A minibinder against a CULT domain-containing protein from Desulfobacterales

The starting design was a 91-residue minibinder that rested its second and fourth helices, and the loop at its tail, against a CULT domain-containing protein from Desulfobacterales. All structures and binding effects described here came from computation, not from experiment.

Target sequence: MLNSFVEDETEDNLSDQEEYIFCRQCHNMITTPAERIEVRGSHRHTFANPHGIVFEIGCFRTVKGCGHAGPVSTDFSWFSGFSWRIAVCIKCLTHLGWLFASPDQGHFHGLILDRLITQ

Starting binder: MDEELERILRGKDKVERVSLALEYLARRGEMSRREFRRRFRELKRELVRRMREIDPEKAEELERELDIAERNADALYDMMKYGGFGLGRSQ

Backbone model:
């Protein structure tokens, strides 16, 4: 009589697929870990704006939970060749990052990681 | 003043209306976080009052929308003052 041990190996995969990235302030869903990309060789970047405020951002392809505010600008862009526009949580309006766009290189969001929570 | 307020009211959605409100407040000079909260509340009241004269149901919707923004005033202040490059405040 042949008995086989049945292993259920789904836990690790299901855990990864259940994670989402939320606005830390209001828990609106912003994006998912699957949308992470590398830009200029890294997902994470640390930059300072002209006022000396330091941001650690993560780069994402698709971000559904943000709206965009203010004008398009190229001033002080951290990514050469990209314009930027402020990205805010569409629900609570917290500044979550920037939409970066280039005619030649496409677009992505740089999101301020300490204003997000992965769950 | 009236024309600037009407421009805010004509914003196409919540994000645009709030973006225009922040531009309006930024043009009034530097202010503290506490002063920003006071001025935003005053601006909210005036915008809602004007909309009520036009369409009371839209005024109720606008008030709920601006109440959400007011509850997150610290985030809006930071965006107006320090939110990177985007509110026309380039060096």
């Amino acid at each position: 009589m042949l008995n086989s041990f049945v292993e259920d190996e789904t836990e690790d995969n299901l855990s990864d697929q259940e994670e989402y990235i939320f606005c830390r302030q209001c828990h609106n869903m912003i994006t998912t870990p699957a949308e992470r990309i590398e830009v200029r060789g890294s997902h994470r970047h640390t930059f300072a704006n002209p006022h000396g405020i330091v941001f650690e951002i993560g780069c994402f392809r698709t971000v559904k939970g943000c709206g965009h505010a203010g004008p398009v600008s190229t001033d002080f862009s951290w990514f050469s060749g990209f314009s930027w526009r402020i990205a805010v949580c569409i629900k609570c309006l917290t500044h979550l990052g920037w939409l970066f766009a280039s005619p030649d290189q496409g677009h992505f969001h740089g999101l301020i990681l300490d204003r997000l929570i992965t769950q | 003043m009236d024309e600037e307020l009407e421009r805010i009211l004509r914003g196409k959605d919540k994000v645009e209306r709030v973006s225009l409100a922040l531009e309006y407040l930024a043009r009034r000079g530097e202010m503290s976080r506490r002063e920003f909260r006071r001025r935003f509340r005053e601006l909210k009241r005036e915008l809602v009052r004007r909309m009520r004269e036009i369409d009371p149901e839209k005024a109720e919707e606008l008030e709920r929308e601006l109440d959400i923004a007011e509850r997150n005033a610290d985030a809006l202040y930071d965006m107006m003052k320090y939110g990177g490059f985007g509110l026309g405040r380039s060096q």

On the binder's second helix, Val15 and Val18 covered a patch including target Val88 and Leu93, while Lys14 and Ser19 hydrogen bonded to the target backbone. On the fourth, Asn72 bonded to the backbone of target Cys92, Met79 lay against target Ile86, Val88 and His95, and the Tyr82 backbone bonded to target Asn49. Each candidate was built on the best design so far, called the parent.

The first candidate changed lysine 14 to glutamine, glutamate 23 to aspartate and glycine 84 to alanine. Lys14 had bonded to the backbone of target Ile90, and the other two had only brushed the target. The combination was predicted to be deleterious. Ala84 settled against target Trp84, but Gln14 lacked the hydrogen bond and Asp23 made no steady contact, so lost contacts may have outweighed the new one.

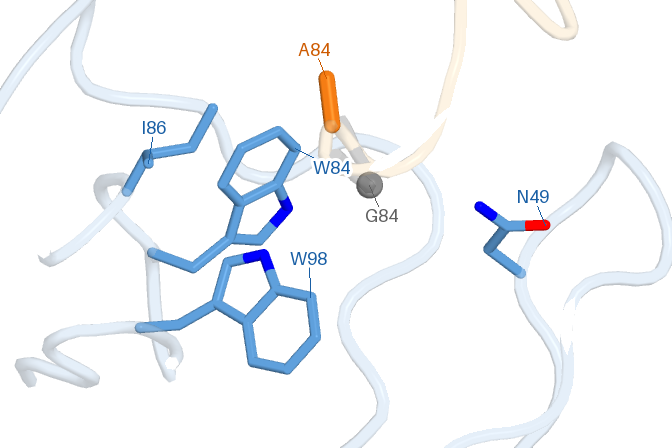
Glycine 84 to alanine near target Trp84 and Trp98, with the old side chain gray, the new one orange and target residues blue. Only one of the repeated predictions is pictured each time, with dashes for its possible hydrogen bonds; some don't hold up in repeat predictions, and the text doesn't count them.

Next came alanine 59 to aspartate, phenylalanine 85 to alanine and glycine 86 to proline. Ala59 had no steady contact, Phe85 had nestled among target Pro50, Phe76, Trp78 and Trp84, and Gly86 had grazed target Trp84. The modelled interface deteriorated. The binder shifted, and Pro86 entered the aromatic cluster of target Trp78, Trp84, Trp98 and Phe100, but Ala85 hardly reached the target. Removing the phenyl ring was a plausible cost.

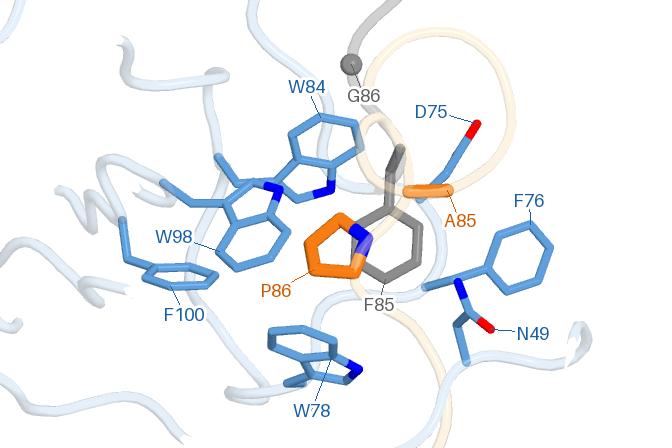
Phenylalanine 85 to alanine and glycine 86 to proline, with target Phe76, Trp78, Trp84 and Trp98.

Glycine 86 to proline was then paired with tyrosine 82 to phenylalanine, whose original ring lay on target Ile53. This candidate was predicted to bind better and became the parent. Phe82 preserved that packing and the backbone bond to target Asn49. Pro86 met target Pro71, and binder Ile68 reached target Cys92, although Phe85 left target Phe76 and Trp78. Proline restricts backbone motion and may have steadied the tail.

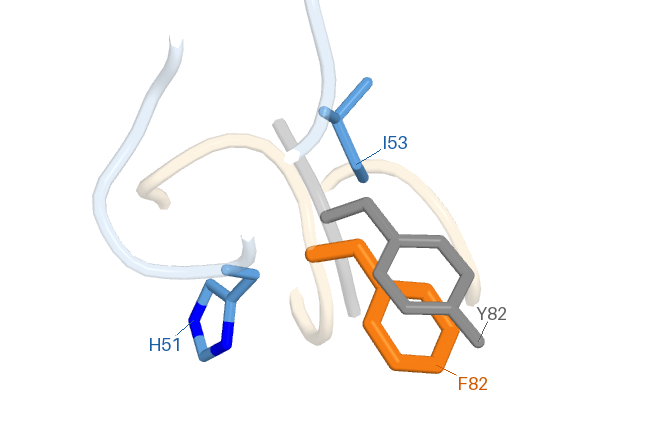
Tyrosine 82 to phenylalanine beside target His51 and Ile53.

Another candidate returned phenylalanine 82 to tyrosine and changed leucine 87 to isoleucine and glycine 88 to serine. Phe82 had rested on target Ile53, while the two loop residues had no steady partners. The result was a predicted gain, and all three mutations were carried forward. Tyr82 made the same contacts, and Ile87 and Ser88 skimmed target Pro71. Binder Lys14 now leaned on target Leu93, and Asn72 added a hydrogen bond to target Thr94, so the benefit may have been indirect.

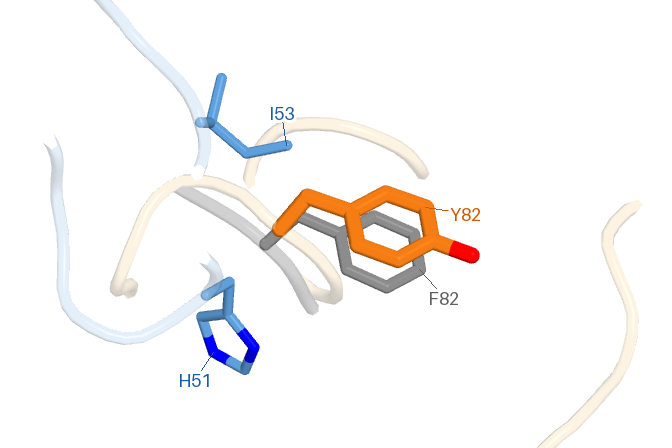
Phenylalanine 82 to tyrosine beside target His51 and Ile53.

Lysine 14 to arginine was combined with glycine 84 to phenylalanine. In this parent, Lys14 bonded to the backbone of target Ile90 and Lys91, and Gly84 lightly touched target Asn49, Trp84 and Ile86. Binding was predicted to be much weaker. Arg14 retained only packing against target Leu93, and Phe84 met target Ile86, but the binder moved and Tyr82 lost its bond to target Asn49. The loop may have had little room at position 84.

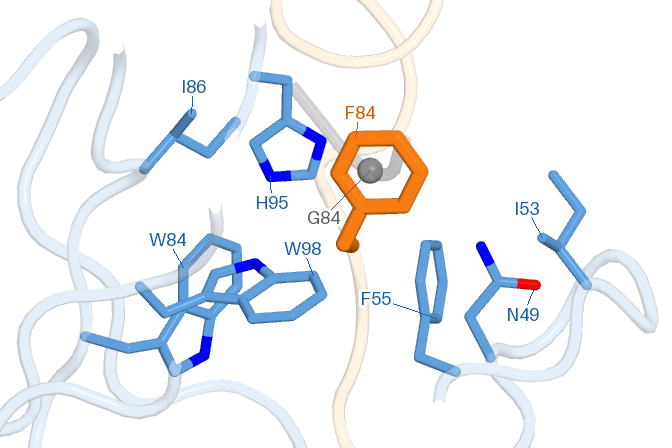
Glycine 84 to phenylalanine among target Asn49, Trp84, Ile86 and Trp98.

Serine 19 to tryptophan, asparagine 72 to tryptophan and proline 86 to leucine followed. Ser19 had bonded to target Gly70, Asn72 to target Cys92 and Thr94, and Pro86 had by now lain against target Pro71, Ser73 and Trp84. The modelled interface deteriorated sharply. In a shifted pose, both tryptophans found packing but lost the hydrogen bonds, and Leu86 scarcely touched the target. Bulk was apparently a poor substitute for small polar groups that paired with exposed backbone.

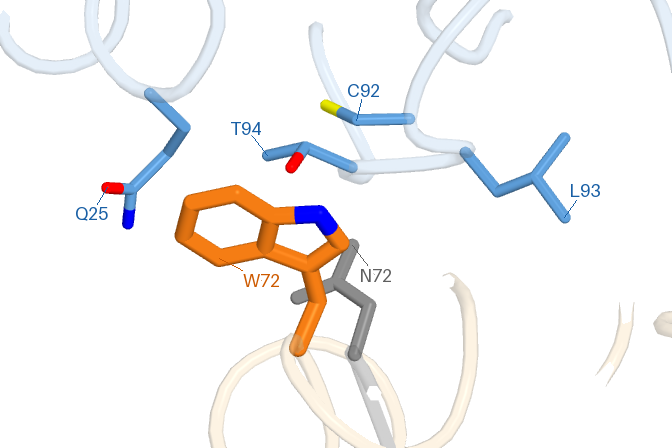
Asparagine 72 to tryptophan with target Gln25, Cys92, Leu93 and Thr94.

One candidate joined lysine 14 to glutamate, asparagine 72 to isoleucine and phenylalanine 85 to valine. Lys14 and Asn72 had bonded to the target loop spanning Ile90 to Thr94, and Phe85 now covered target Ala69, Gly70 and Ile86. A large predicted loss followed, with no reliable placement of the binder. Isoleucine cannot make side-chain hydrogen bonds and valine covers less surface than phenylalanine, but the individual costs could not be separated.

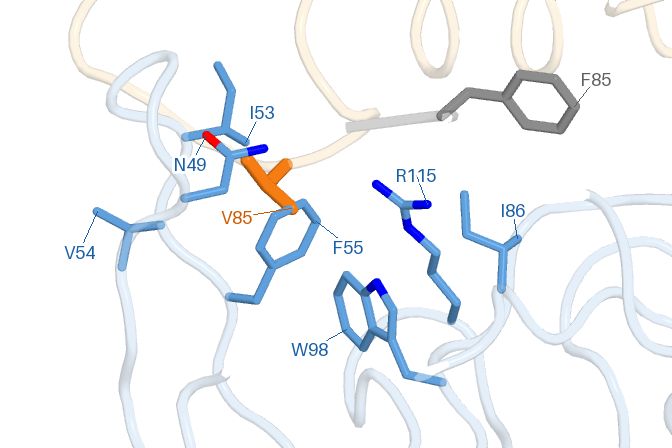
Phenylalanine 85 to valine, overlaid on the parent's pose, near target Ile53, Phe55 and Ile86.

Methionine 79 to leucine came with lysine 81 to glutamate and proline 86 to valine. Met79 had spanned target Ile86, Val88 and His95, Lys81 had grazed target His51, and Pro86 had sat by target Trp84. Together they were predicted to be strongly deleterious. Leu79 no longer reached target Val88, Glu81 remained peripheral, and Val86 made no steady contact. The shorter reach of leucine or a looser tail could have contributed.

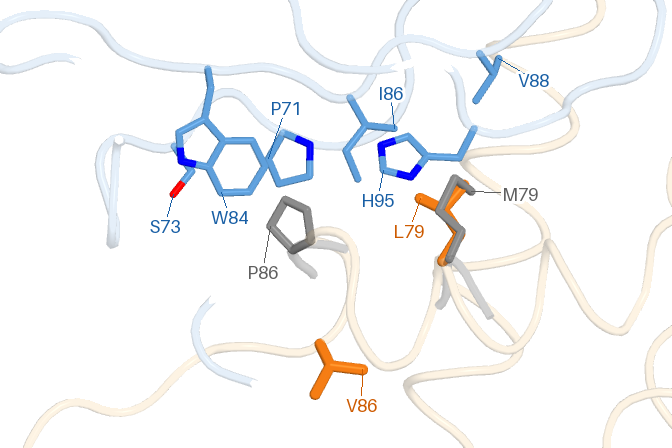
Methionine 79 to leucine and proline 86 to valine, with target Pro71, Trp84, Val88 and His95.

Tyrosine 82 to glutamine and proline 86 to serine replaced rings that had touched target Ile53 and Pro71, respectively. This candidate was predicted to bind far worse. The binder shifted, leaving Gln82 only glancing contact with target Asn49 and His51, and Ser86 with target Asp75. Flexible polar side chains probably suited these largely nonpolar surfaces poorly.

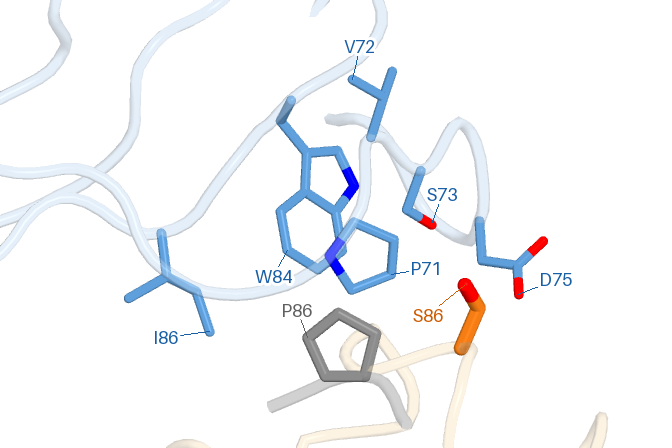
Proline 86 to serine near target Pro71, Ser73, Asp75 and Trp84.

The next mutations were valine 15 to glutamate, leucine 76 to phenylalanine and lysine 81 to glutamate. Val15 had sat against target Gly67, His68, Val88 and Ile90, whereas Leu76 and Lys81 had only brushed the target. The predicted loss was large, and no dependable binding arrangement emerged. Glu15 was the likeliest cause, because burying a charge against hydrophobic residues is costly.

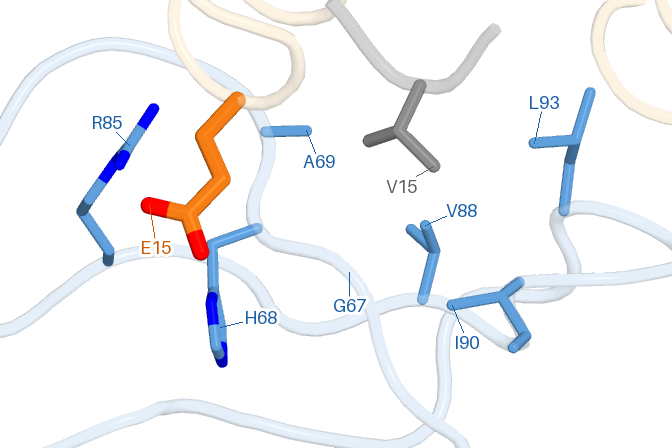
Valine 15 to glutamate, overlaid on the parent's pose, with target His68, Val88 and Ile90.

Glycine 84 to methionine, phenylalanine 85 to methionine and isoleucine 87 to valine all altered the tail. Phe85 had covered target Ala69, Gly70 and Ile86, and the other two had made light contacts. The modelled interface became much worse. Yet Met84 met target Ile86, Met85 met target Pro50, and both Pro86 and Val87 bonded to target Trp78. Pro86 left target Pro71 and Asn72 lost its bond to target Thr94, but the contacts did not readily explain so large a decline.

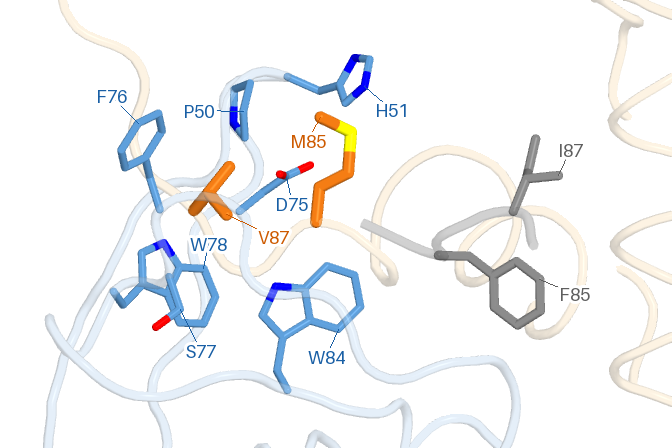
Isoleucine 87 to valine and phenylalanine 85 to methionine near target Pro50, Phe76 and Trp78, with the parent overlaid on the new pose.

Lysine 14 to tyrosine and proline 86 to glycine changed residues that had engaged target Ile90, Lys91 and Leu93, and target Pro71, Ser73 and Trp84, respectively. The pair was predicted to bind much more weakly. Tyr14 kept only the packing on target Leu93, Gly86 had no steady partner, and in the shifted pose Ile68 and Met79 each lost packing. Glycine may have made the tail too mobile.

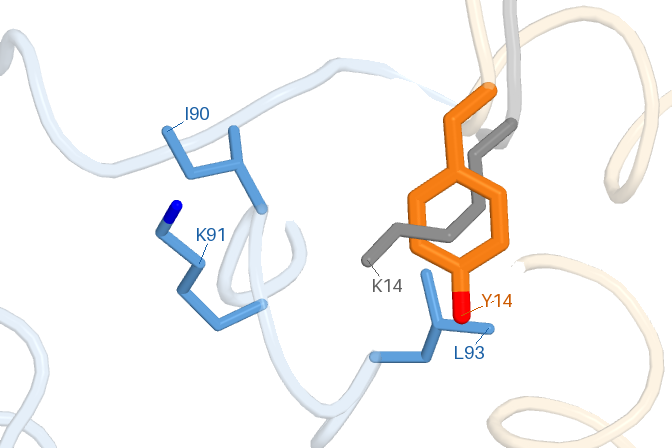
Lysine 14 to tyrosine beside target Ile90, Lys91 and Leu93.

Lysine 14 to tyrosine was also tried with glycine 84 to aspartate, at a position that had grazed target Trp84 and Ile86. This was predicted to be highly deleterious, and the binder could not be placed with confidence. A carboxylate beside those nonpolar groups was probably unfavorable, though Tyr14 may have shared responsibility.

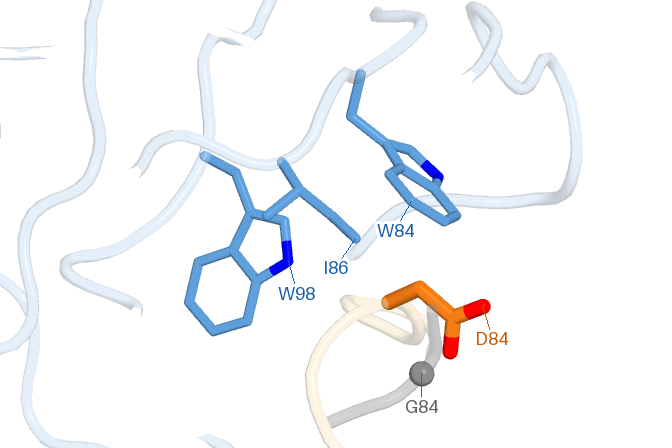
Glycine 84 to aspartate near target Trp84, Ile86 and Trp98.

Glutamate 23 to leucine and alanine 69 to leucine affected residues that had just reached target Gly70 and Pro71, and target Leu93, respectively. Predicted binding was far worse, again without a trustworthy pose. Such faint contacts offered little explanation, although Leu69 might have crowded the interface or the binder's own helices.

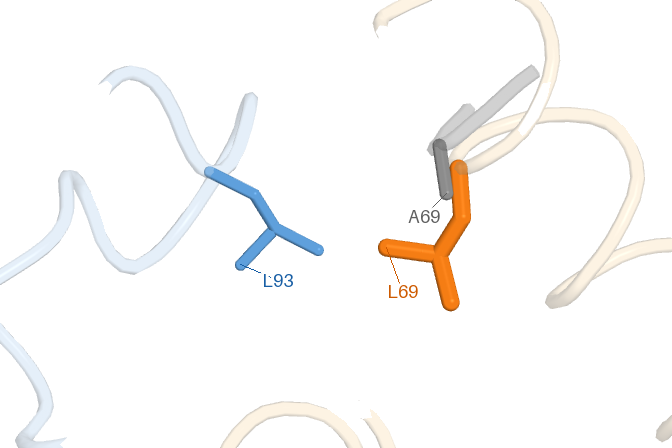
Alanine 69 to leucine beside target Leu93.

Glutamate 23 to glutamine, leucine 76 to isoleucine and proline 86 to alanine came next. Glu23 had brushed target Gly70, Leu76 had brushed target Leu93, and Pro86 had rested on target Pro71, Ser73 and Trp84. The outcome was a steep predicted loss. Gln23 packed against target Gly70 and Ala86 against target Phe76, but Ile76 lost contact, and the shift pulled Phe85 off target Ala69 and Gly70. Once more, the tail seemed to need proline's rigidity.

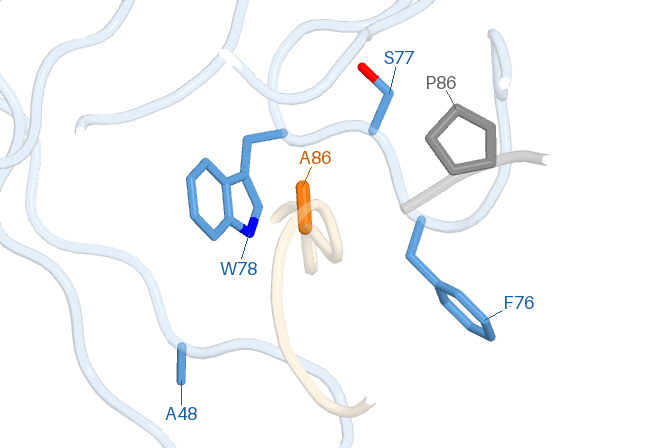
Proline 86 to alanine near target Phe76, Ser77 and Trp78, with the parent overlaid on the new pose.

Lysine 14 to methionine was combined with alanine 73 to leucine and serine 90 to glutamate. Lys14 had supplied backbone bonds and packing at target Ile90, Lys91 and Leu93, while the other two had no steady contacts. The modelled interface improved, and all three mutations were kept. Met14 gave up the hydrogen bonds and lay along target Lys91 and Leu93, while Leu73 and Glu90 still had no steady partners. The binder shifted, losing some contacts, including the bond to target Thr94, but Ile68 gained target Leu93, Gly84 bonded to target Trp98, and Phe85 met target His51. Methionine's slender nonpolar chain may have suited this site, although no mutation was tested alone.

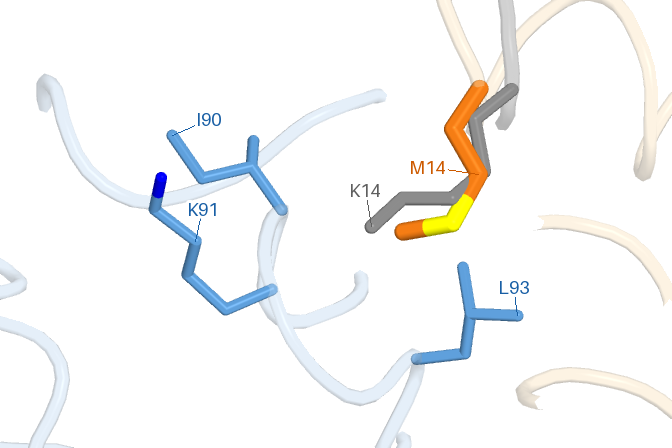
Lysine 14 to methionine beside target Ile90, Lys91 and Leu93.

That candidate was the best overall and was predicted to bind far better than the starting design, with a confidently modelled interface. It carried Met14, Leu73, Pro86, Ile87, Ser88 and Glu90.

Final binder: MDEELERILRGKDMVERVSLALEYLARRGEMSRREFRRRFRELKRELVRRMREIDPEKAEELERELDIAERNLDALYDMMKYGGFPISREQ

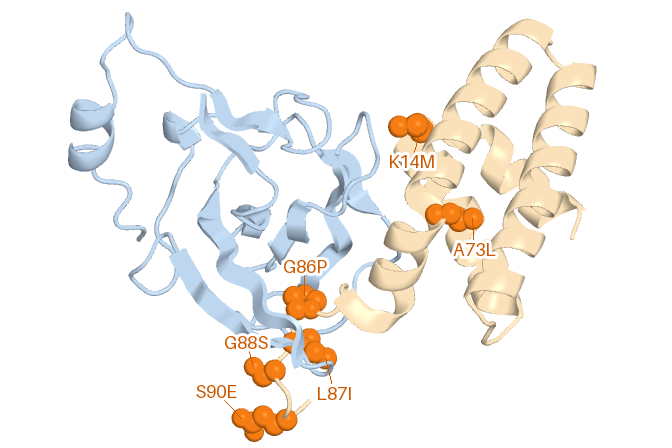
The whole final complex, with the target pale blue, the binder pale orange and side chains differing from the start as orange spheres.

The predictions favored nonpolar binder residues at 14, 15, 18, 68 and 79, covering target Ile86, Val88, Ile90 and Leu93. Beside them, small polar Ser19 and Asn72 bonded to the target backbone at Gly70 and at Cys92 and Leu93. An aromatic residue at binder position 82, tyrosine or phenylalanine, suited the site by target Asn49 and His51.

In the binder's tail, the predictions favored Gly84, Phe85 and Pro86. The proline finished among target Trp78, Trp84, Trp98 and Phe100, with binder Ile87 against target Pro50 and Phe76, although reaching that cluster had not been enough in candidates lacking Phe85. Because mutations always came in groups, the cautions remained inferences: avoid charge at 15, bulk at 19 and 72, any side chain at 84, and replacement of Phe85 or Pro86.